Nanobody variants against a putative anti-sigma factor antagonist from Brachyspira

Target sequence: MAIEFNDAYISIVPEANLCSSEEIYRFANESEEAASIRMPIVILDLKNTKEINSAGIAKILKLYKNLQALKIKLYMMNLNADVEPILKNLLLTYLITKIESVKDLDL

Starting nanobody (VHH) sequence: EVQLVESGGGLVQPGRSLTLSCAASGSTSGFLLMGWYRQAPGKQRELVAAILSAILIYADSVKGRFTISRDNAKNSIYLQMNSLRPEDTALYYCAREHEDDTTRTYWGQGTQVTVSS

Here is the predicted structure of the unmutated complex.
Amino acid sequence: MAIEFNDAYISIVPEANLCSSEEIYRFANESEEAASIRMPIVILDLKNTKEINSAGIAKILKLYKNLQALKIKLYMMNLNADVEPILKNLLLTYLITKIESVKDLDL
Amino acid sequence: EVQLVESGGGLVQPGRSLTLSCAASGSTSGFLLMGWYRQAPGKQRELVAAILSAILIYADSVKGRFTISRDNAKNSIYLQMNSLRPEDTALYYCAREHEDDTTRTYWGQGTQVTVSS
């Protein structure tokens, strides 16, 4: 399941890495769908993502910019050990708040 | 391979301003992240301000006082530091990360900023 719903948020759960053209295209479509629902919170759950490249990072940044323009808060969770250093070095974890659990949010 | 050289540091009184410059030479294209970090004695290096693609990022402690900018023609980034405080005293480094090797950060040697009353 690439998108999951809750009362106060929607989760984007990529089912693969964010490297190939197909993977990135699917993520972009899921991101547009999630944004269109206009929930106040979107969570990017990277539990299945073991690898990410510059094209995948660009799509995460596009998601961030789109949600910011809609005043929707974006969070990340479940960063894999191979992915987290990449995102930290590029300051995505500074830009997009990492949470440990949805329960960390005041819903 | 990119080389980064900071300049513009110095000793200033609280409330004054400084502009830091970081000139890049060598292989200057393809960088996704360019920014400024600082390290005070006994502290860890911390983010000050960065340009990530087209997004500007500032540490909370400097928002509204510092402005990062770049001049692509000069392969340079700048940090305008206004309303300086003693807490801003640190060695300031510029840094870049290439889009093709996101595990490697290129650093300058640093320029000292000292804010003393």

The site on the target was mostly helical and hydrophobic. In the starting model, binder Leu32 and Leu33 (CDR1) lay against target Leu90, with framework Leu47 against target Leu91 and Tyr94. Binder Leu52, Ile55 and Ile57 (CDR2) covered a patch including target Leu61, Tyr64, Lys65 and Leu95, while CDR3 reached target Ile86, Asn89 and Leu90. Numbering ran sequentially along each chain, without an antibody scheme.

Every effect below came from scoring the interface of a predicted structure, so neither structures nor outcomes were measured. Each mutant was compared with its parent, the best binder design up to that point.

1. His98→Pro with Thr102→Ile gave a large predicted gain, and this mutant became the parent. Binder Ile102 kept threonine's contacts with target Ile86 and Leu90 and added Asn53 and Ser54, while residue 98 made no steady contact in either form. Elsewhere, binder Leu32 reached target Ile57, binder Glu99 gained a backbone hydrogen bond to target Ser54, and binder Leu52 lost target Leu90. Better nonpolar packing and a stiffer loop may both have helped, but the changes were not separated.

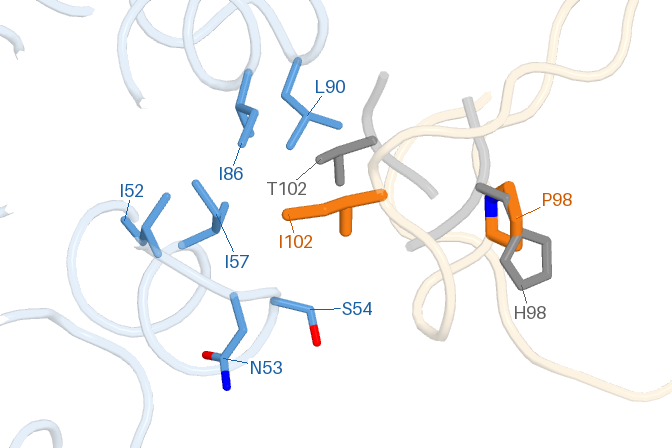
Thr102→Ile and His98→Pro near target Asn53, Ser54, Ile86 and Leu90, with old side chains gray, new ones orange and target residues blue. Dashes in these pictures mark polar contacts in a single prediction; only those that persist from model to model count as bonds in the text.

2. Ile55→Tyr was inferior by the score. The isoleucine had rested on target Tyr64, Lys65 and Leu95, whereas the tyrosine met Leu61 and Lys65. The ring probably fitted this patch less well, and a new contact between binder Thr103 and target Ile86 did not compensate.

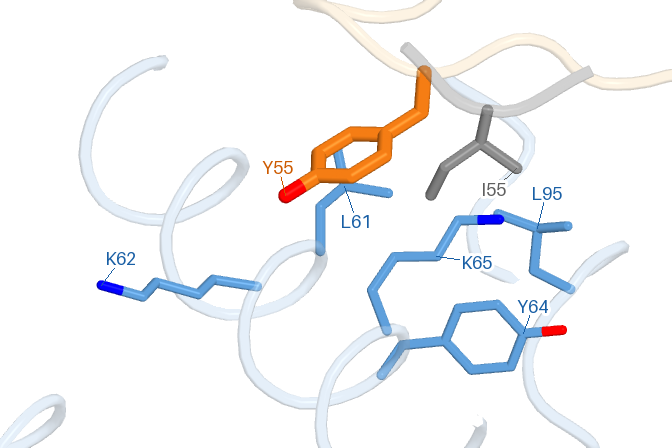
Ile55→Tyr beside target Leu61, Tyr64, Lys65 and Leu95.

3. The Leu33→Val mutant was expected to be a weaker binder. Leucine had spanned target Leu90 and Leu91, but valine, one carbon shorter, reached only Leu90. It presumably buried less of this nonpolar surface.

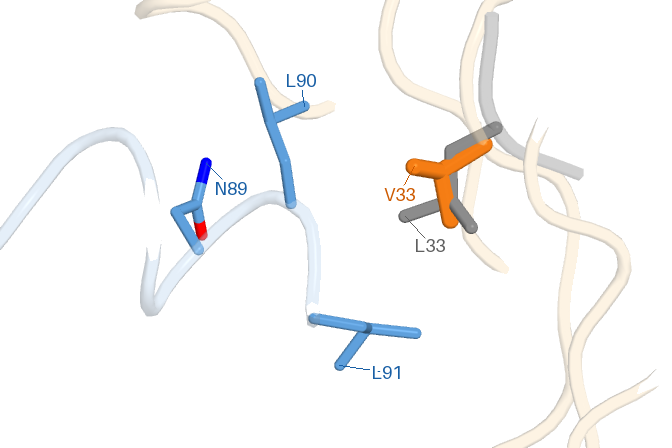
Leu33→Val beside target Asn89, Leu90 and Leu91.

4. Leu33→Phe brought a predicted loss. The ring kept both target Leu90 and Leu91, and binder Leu32 and Leu52 gained contacts with target Ser54 and Leu90, respectively. The contacts did not explain the result, although a rigid ring may have suited the space poorly.

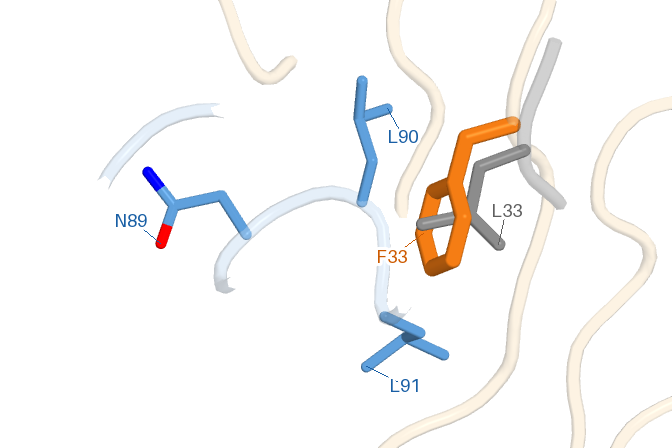
Leu33→Phe beside target Asn89, Leu90 and Leu91.

5. Leu32→Phe with Ile55→Glu was far inferior by the score. Phenylalanine retained leucine's contacts with target Ile57 and Leu90. Glutamate only grazed target Tyr64, Lys65, Gln68 and Leu95, in the area where isoleucine had packed. Putting a charge on a largely nonpolar patch was a plausible cost, though neither change was tested alone.

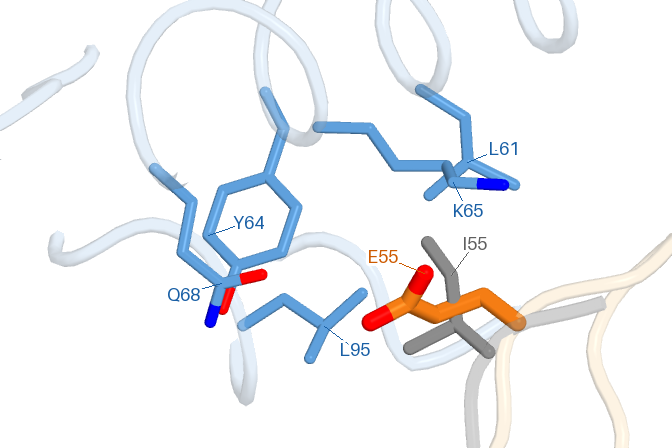
Ile55→Glu among target Tyr64, Lys65, Gln68 and Leu95.

6. Leu32→Tyr produced a large predicted loss. Tyrosine kept target Ile57 but left Leu90 for Ala58 and Leu61, forming a hydrogen bond to the target backbone at Ala58. That bond apparently could not replace leucine's fit against target Leu90.

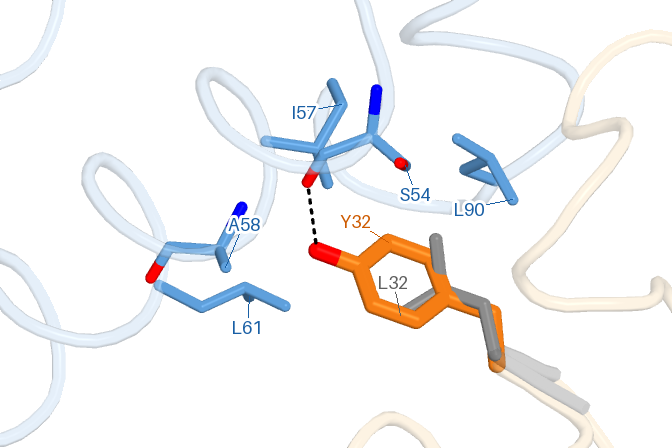
Leu32→Tyr near target Ile57, Ala58, Leu61 and Leu90.

7. Glu99→Arg with Asp100→Ser left the score about level and was not kept. Binder residue 99 bonded to target Ser54 through the backbone, an interaction that survived the charge reversal. Neither side chain at binder position 100 had a lasting target contact.

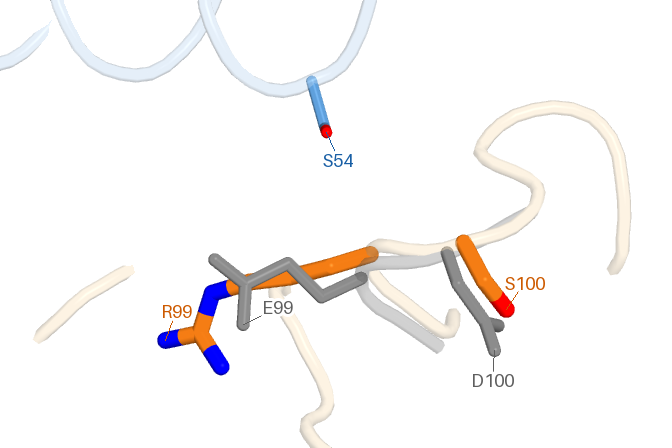
Glu99→Arg and Asp100→Ser with target Ser54.

8. The Ala54→Asp mutant was expected to be a stronger binder and became the parent. Alanine had only brushed target Lys65, whereas aspartate formed a salt bridge with it. Pairing opposite charges beside the hydrophobic patch was the likely benefit.

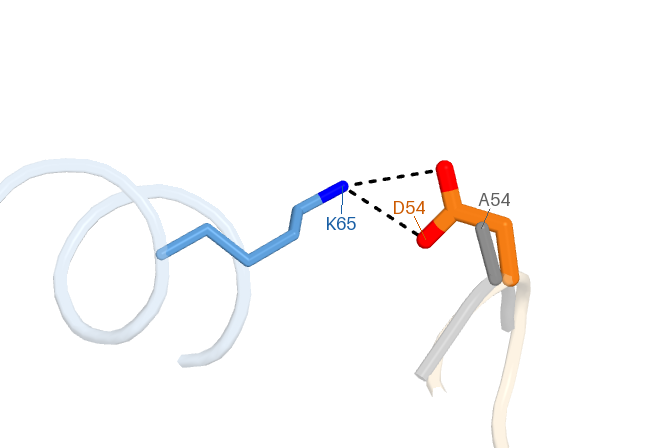
Ala54→Asp beside target Lys65.

9. Tyr58→Ala made no appreciable difference to the score, and the parent stood. The backbone hydrogen bond to target Tyr94 remained with alanine, suggesting that the binder's ring had added little to the interface.

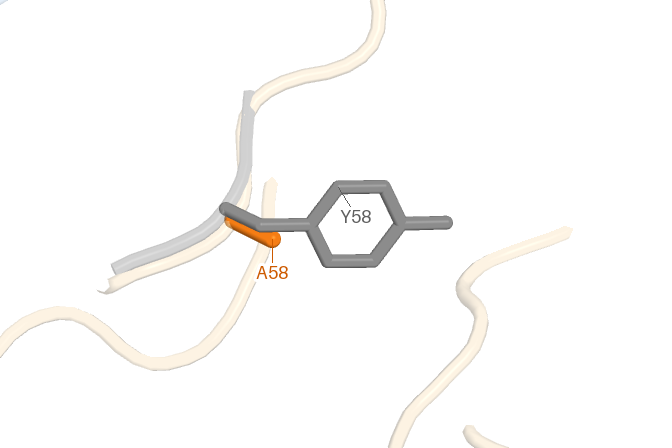
Tyr58→Ala, with no target residue near enough to draw.

10. Leu33→Val with Leu52→Lys led to a large predicted loss. In the parent, binder Leu33 had touched target Leu90 and Leu91, and binder Leu52 had touched target Leu61 and Leu90. The mutant could not be placed reliably on the target, so its contacts were unknown. Valine alone had cost less in mutant 3, which suggested that a charged lysine among the target's leucines added to the damage.

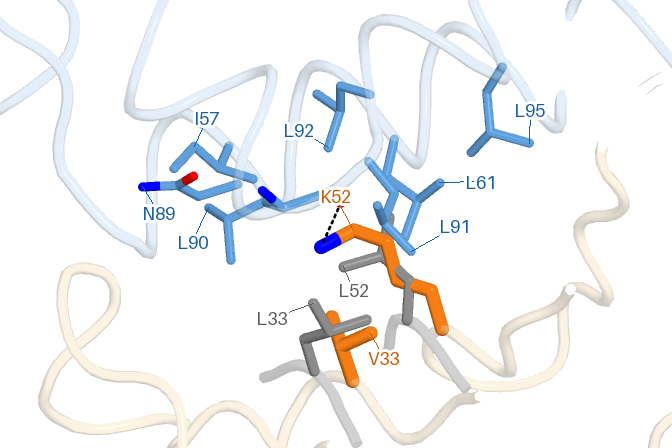
Leu52→Lys and Leu33→Val with target Leu61, Leu90, Leu91 and Leu92.

11. Asp54→Phe with Ala59→Phe was inferior by the score. Binder Phe54 lay against target Leu61, Lys62 and Lys65, but the salt bridge was gone. Binder residue 59 made only glancing contact with target Tyr94 before and after. The lost charge pair seemed the likelier cause, though the two changes were not isolated.

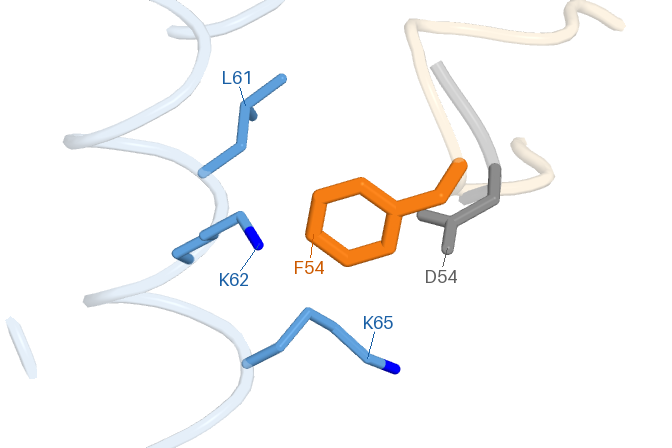
Asp54→Phe beside target Leu61, Lys62 and Lys65.

12. Glu99→Leu was neutral by the score and was not carried forward. The backbone hydrogen bond to target Ser54 persisted with a nonpolar side chain, as it had with charged ones.

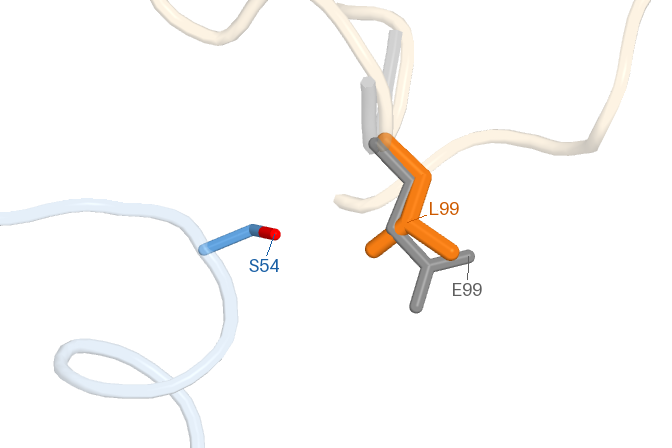
Glu99→Leu with target Ser54.

13. The Leu52→Ala mutant was expected to be a much weaker binder. Leucine had bridged target Leu61 and Leu90, while alanine held no stable contact. Trimming the side chain to a methyl group probably left a gap in the hydrophobic core of the interface.

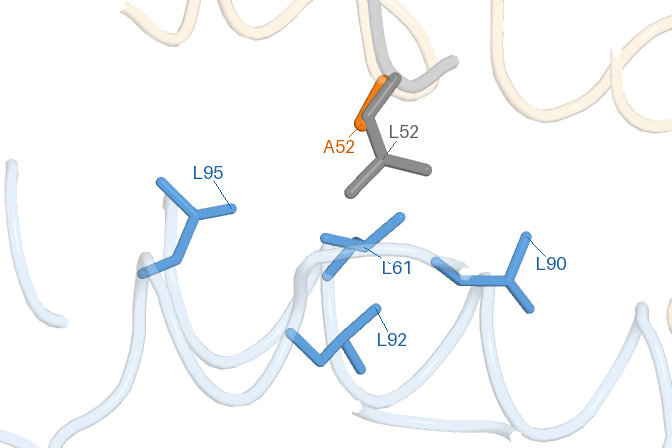
Leu52→Ala near target Leu61, Leu90, Leu92 and Leu95.

14. Leu33→Val with Ser53→Thr gave a predicted loss. Valine again kept target Leu90 and gave up Leu91, while binder residue 53 stayed at the fringe of target Leu61. The resemblance to mutant 3 suggested that valine was enough to account for the result.

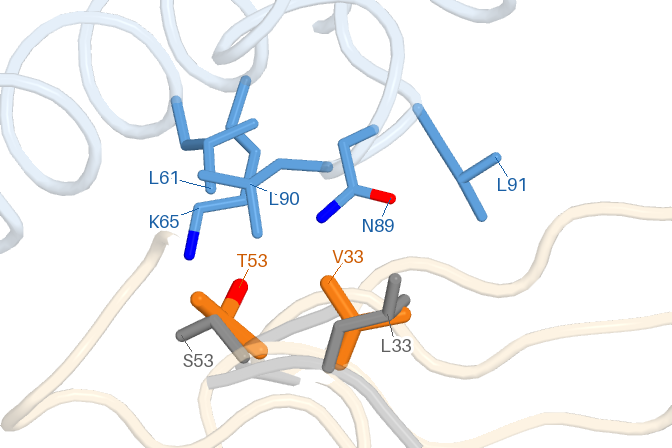
Leu33→Val and Ser53→Thr with target Leu61, Leu90 and Leu91.

15. Glu99→Arg on its own scored about the same as the parent, which was retained. The backbone hydrogen bond to target Ser54 was again intact, consistent with the side chain mattering little here.

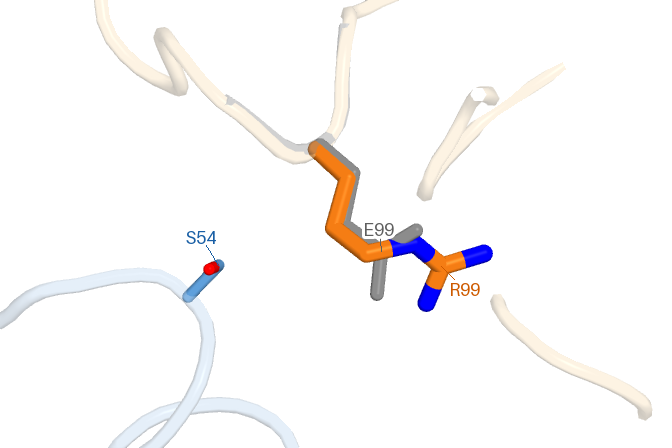
Glu99→Arg with target Ser54.

16. Glu97→Ile was superior by the score and became the parent. Both side chains sat against target Asn89 and Leu90, so no new partner explained the gain. A nonpolar side chain may have suited that leucine better than a carboxylate, which is costly to shield from water.

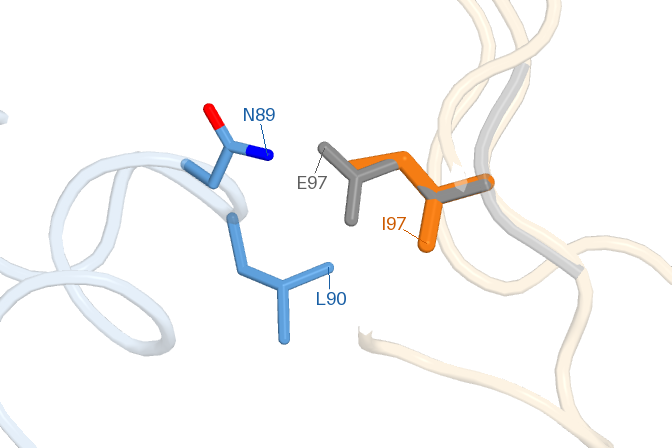
Glu97→Ile beside target Asn89 and Leu90.

17. Ile102→Asn with Thr105→Asn resulted in a predicted loss. Binder Asn102 kept target Leu90 but lost Asn53, Ser54 and Ile86, whereas binder residue 105 preserved its hydrogen bond to target Asn89. Binder Leu32 and Leu52 also lost target Ile57 and Leu90, respectively. Poorer packing by the polar Asn102 was the probable cause, although neither change was made alone.

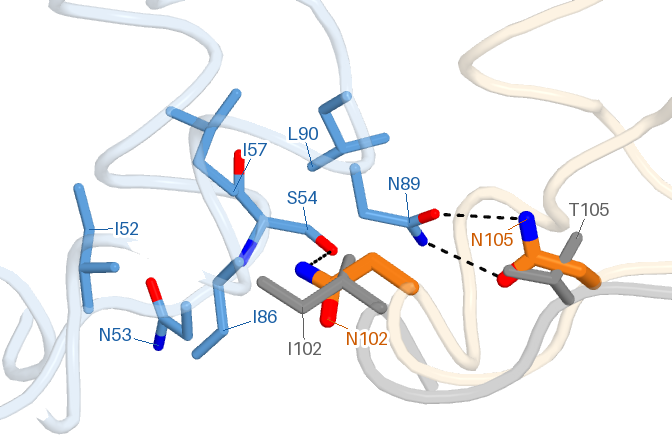
Ile102→Asn and Thr105→Asn near target Asn53, Ser54, Ile86, Asn89 and Leu90.

18. Ile102→Leu left the score essentially unchanged and was not adopted. Leucine met the same target residues, Asn53, Ser54, Ile86 and Leu90, so size and nonpolar character seemed to matter more than branching.

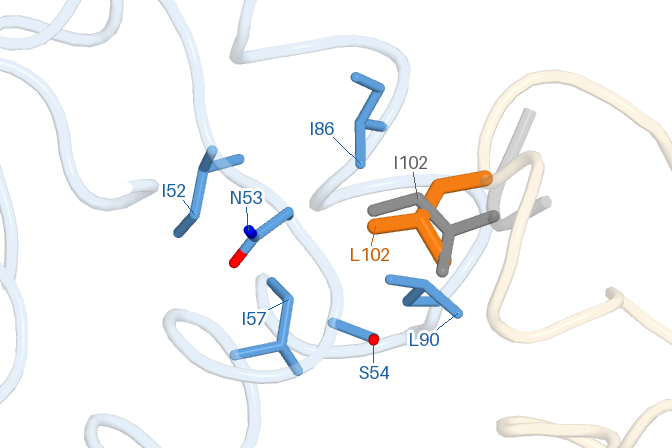
Ile102→Leu near target Asn53, Ser54, Ile86 and Leu90.

The best design was mutant 16, which carried Ala54→Asp, Glu97→Ile, His98→Pro and Thr102→Ile. It was far superior to the start by the score, and its interface was predicted with confidence.

Final sequence: EVQLVESGGGLVQPGRSLTLSCAASGSTSGFLLMGWYRQAPGKQRELVAAILSDILIYADSVKGRFTISRDNAKNSIYLQMNSLRPEDTALYYCARIPEDDITRTYWGQGTQVTVSS

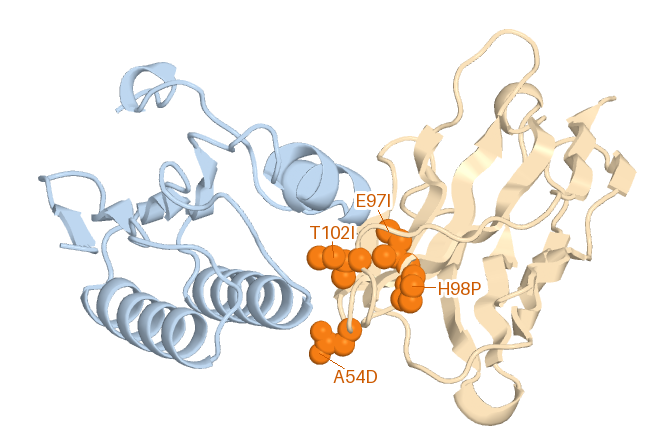
The final complex, with the target pale blue, the binder pale orange and side chains that differ from the start as orange spheres.

Overall, the predictions favored medium-sized aliphatic side chains around target Leu90 and Leu61. On the binder, that meant leucine at 32, 33 and 52, isoleucine at 55 and 97, and isoleucine or leucine at 102. They also favored aspartate at binder position 54, opposite target Lys65. Binder Leu47 and Ile57 covered target Leu91 and Tyr94 but were never varied, and the contribution of binder Pro98 was not isolated. Binder positions 58 and 99 bonded through the backbone and tolerated the replacements tried.

The predictions disfavored shortening binder Leu33 or Leu52 and placing aromatic rings at 32, 33 or 55. On the less certain evidence of paired changes, they also disfavored a charge at 52 or 55, a polar side chain at 102, and giving up the salt bridge at 54.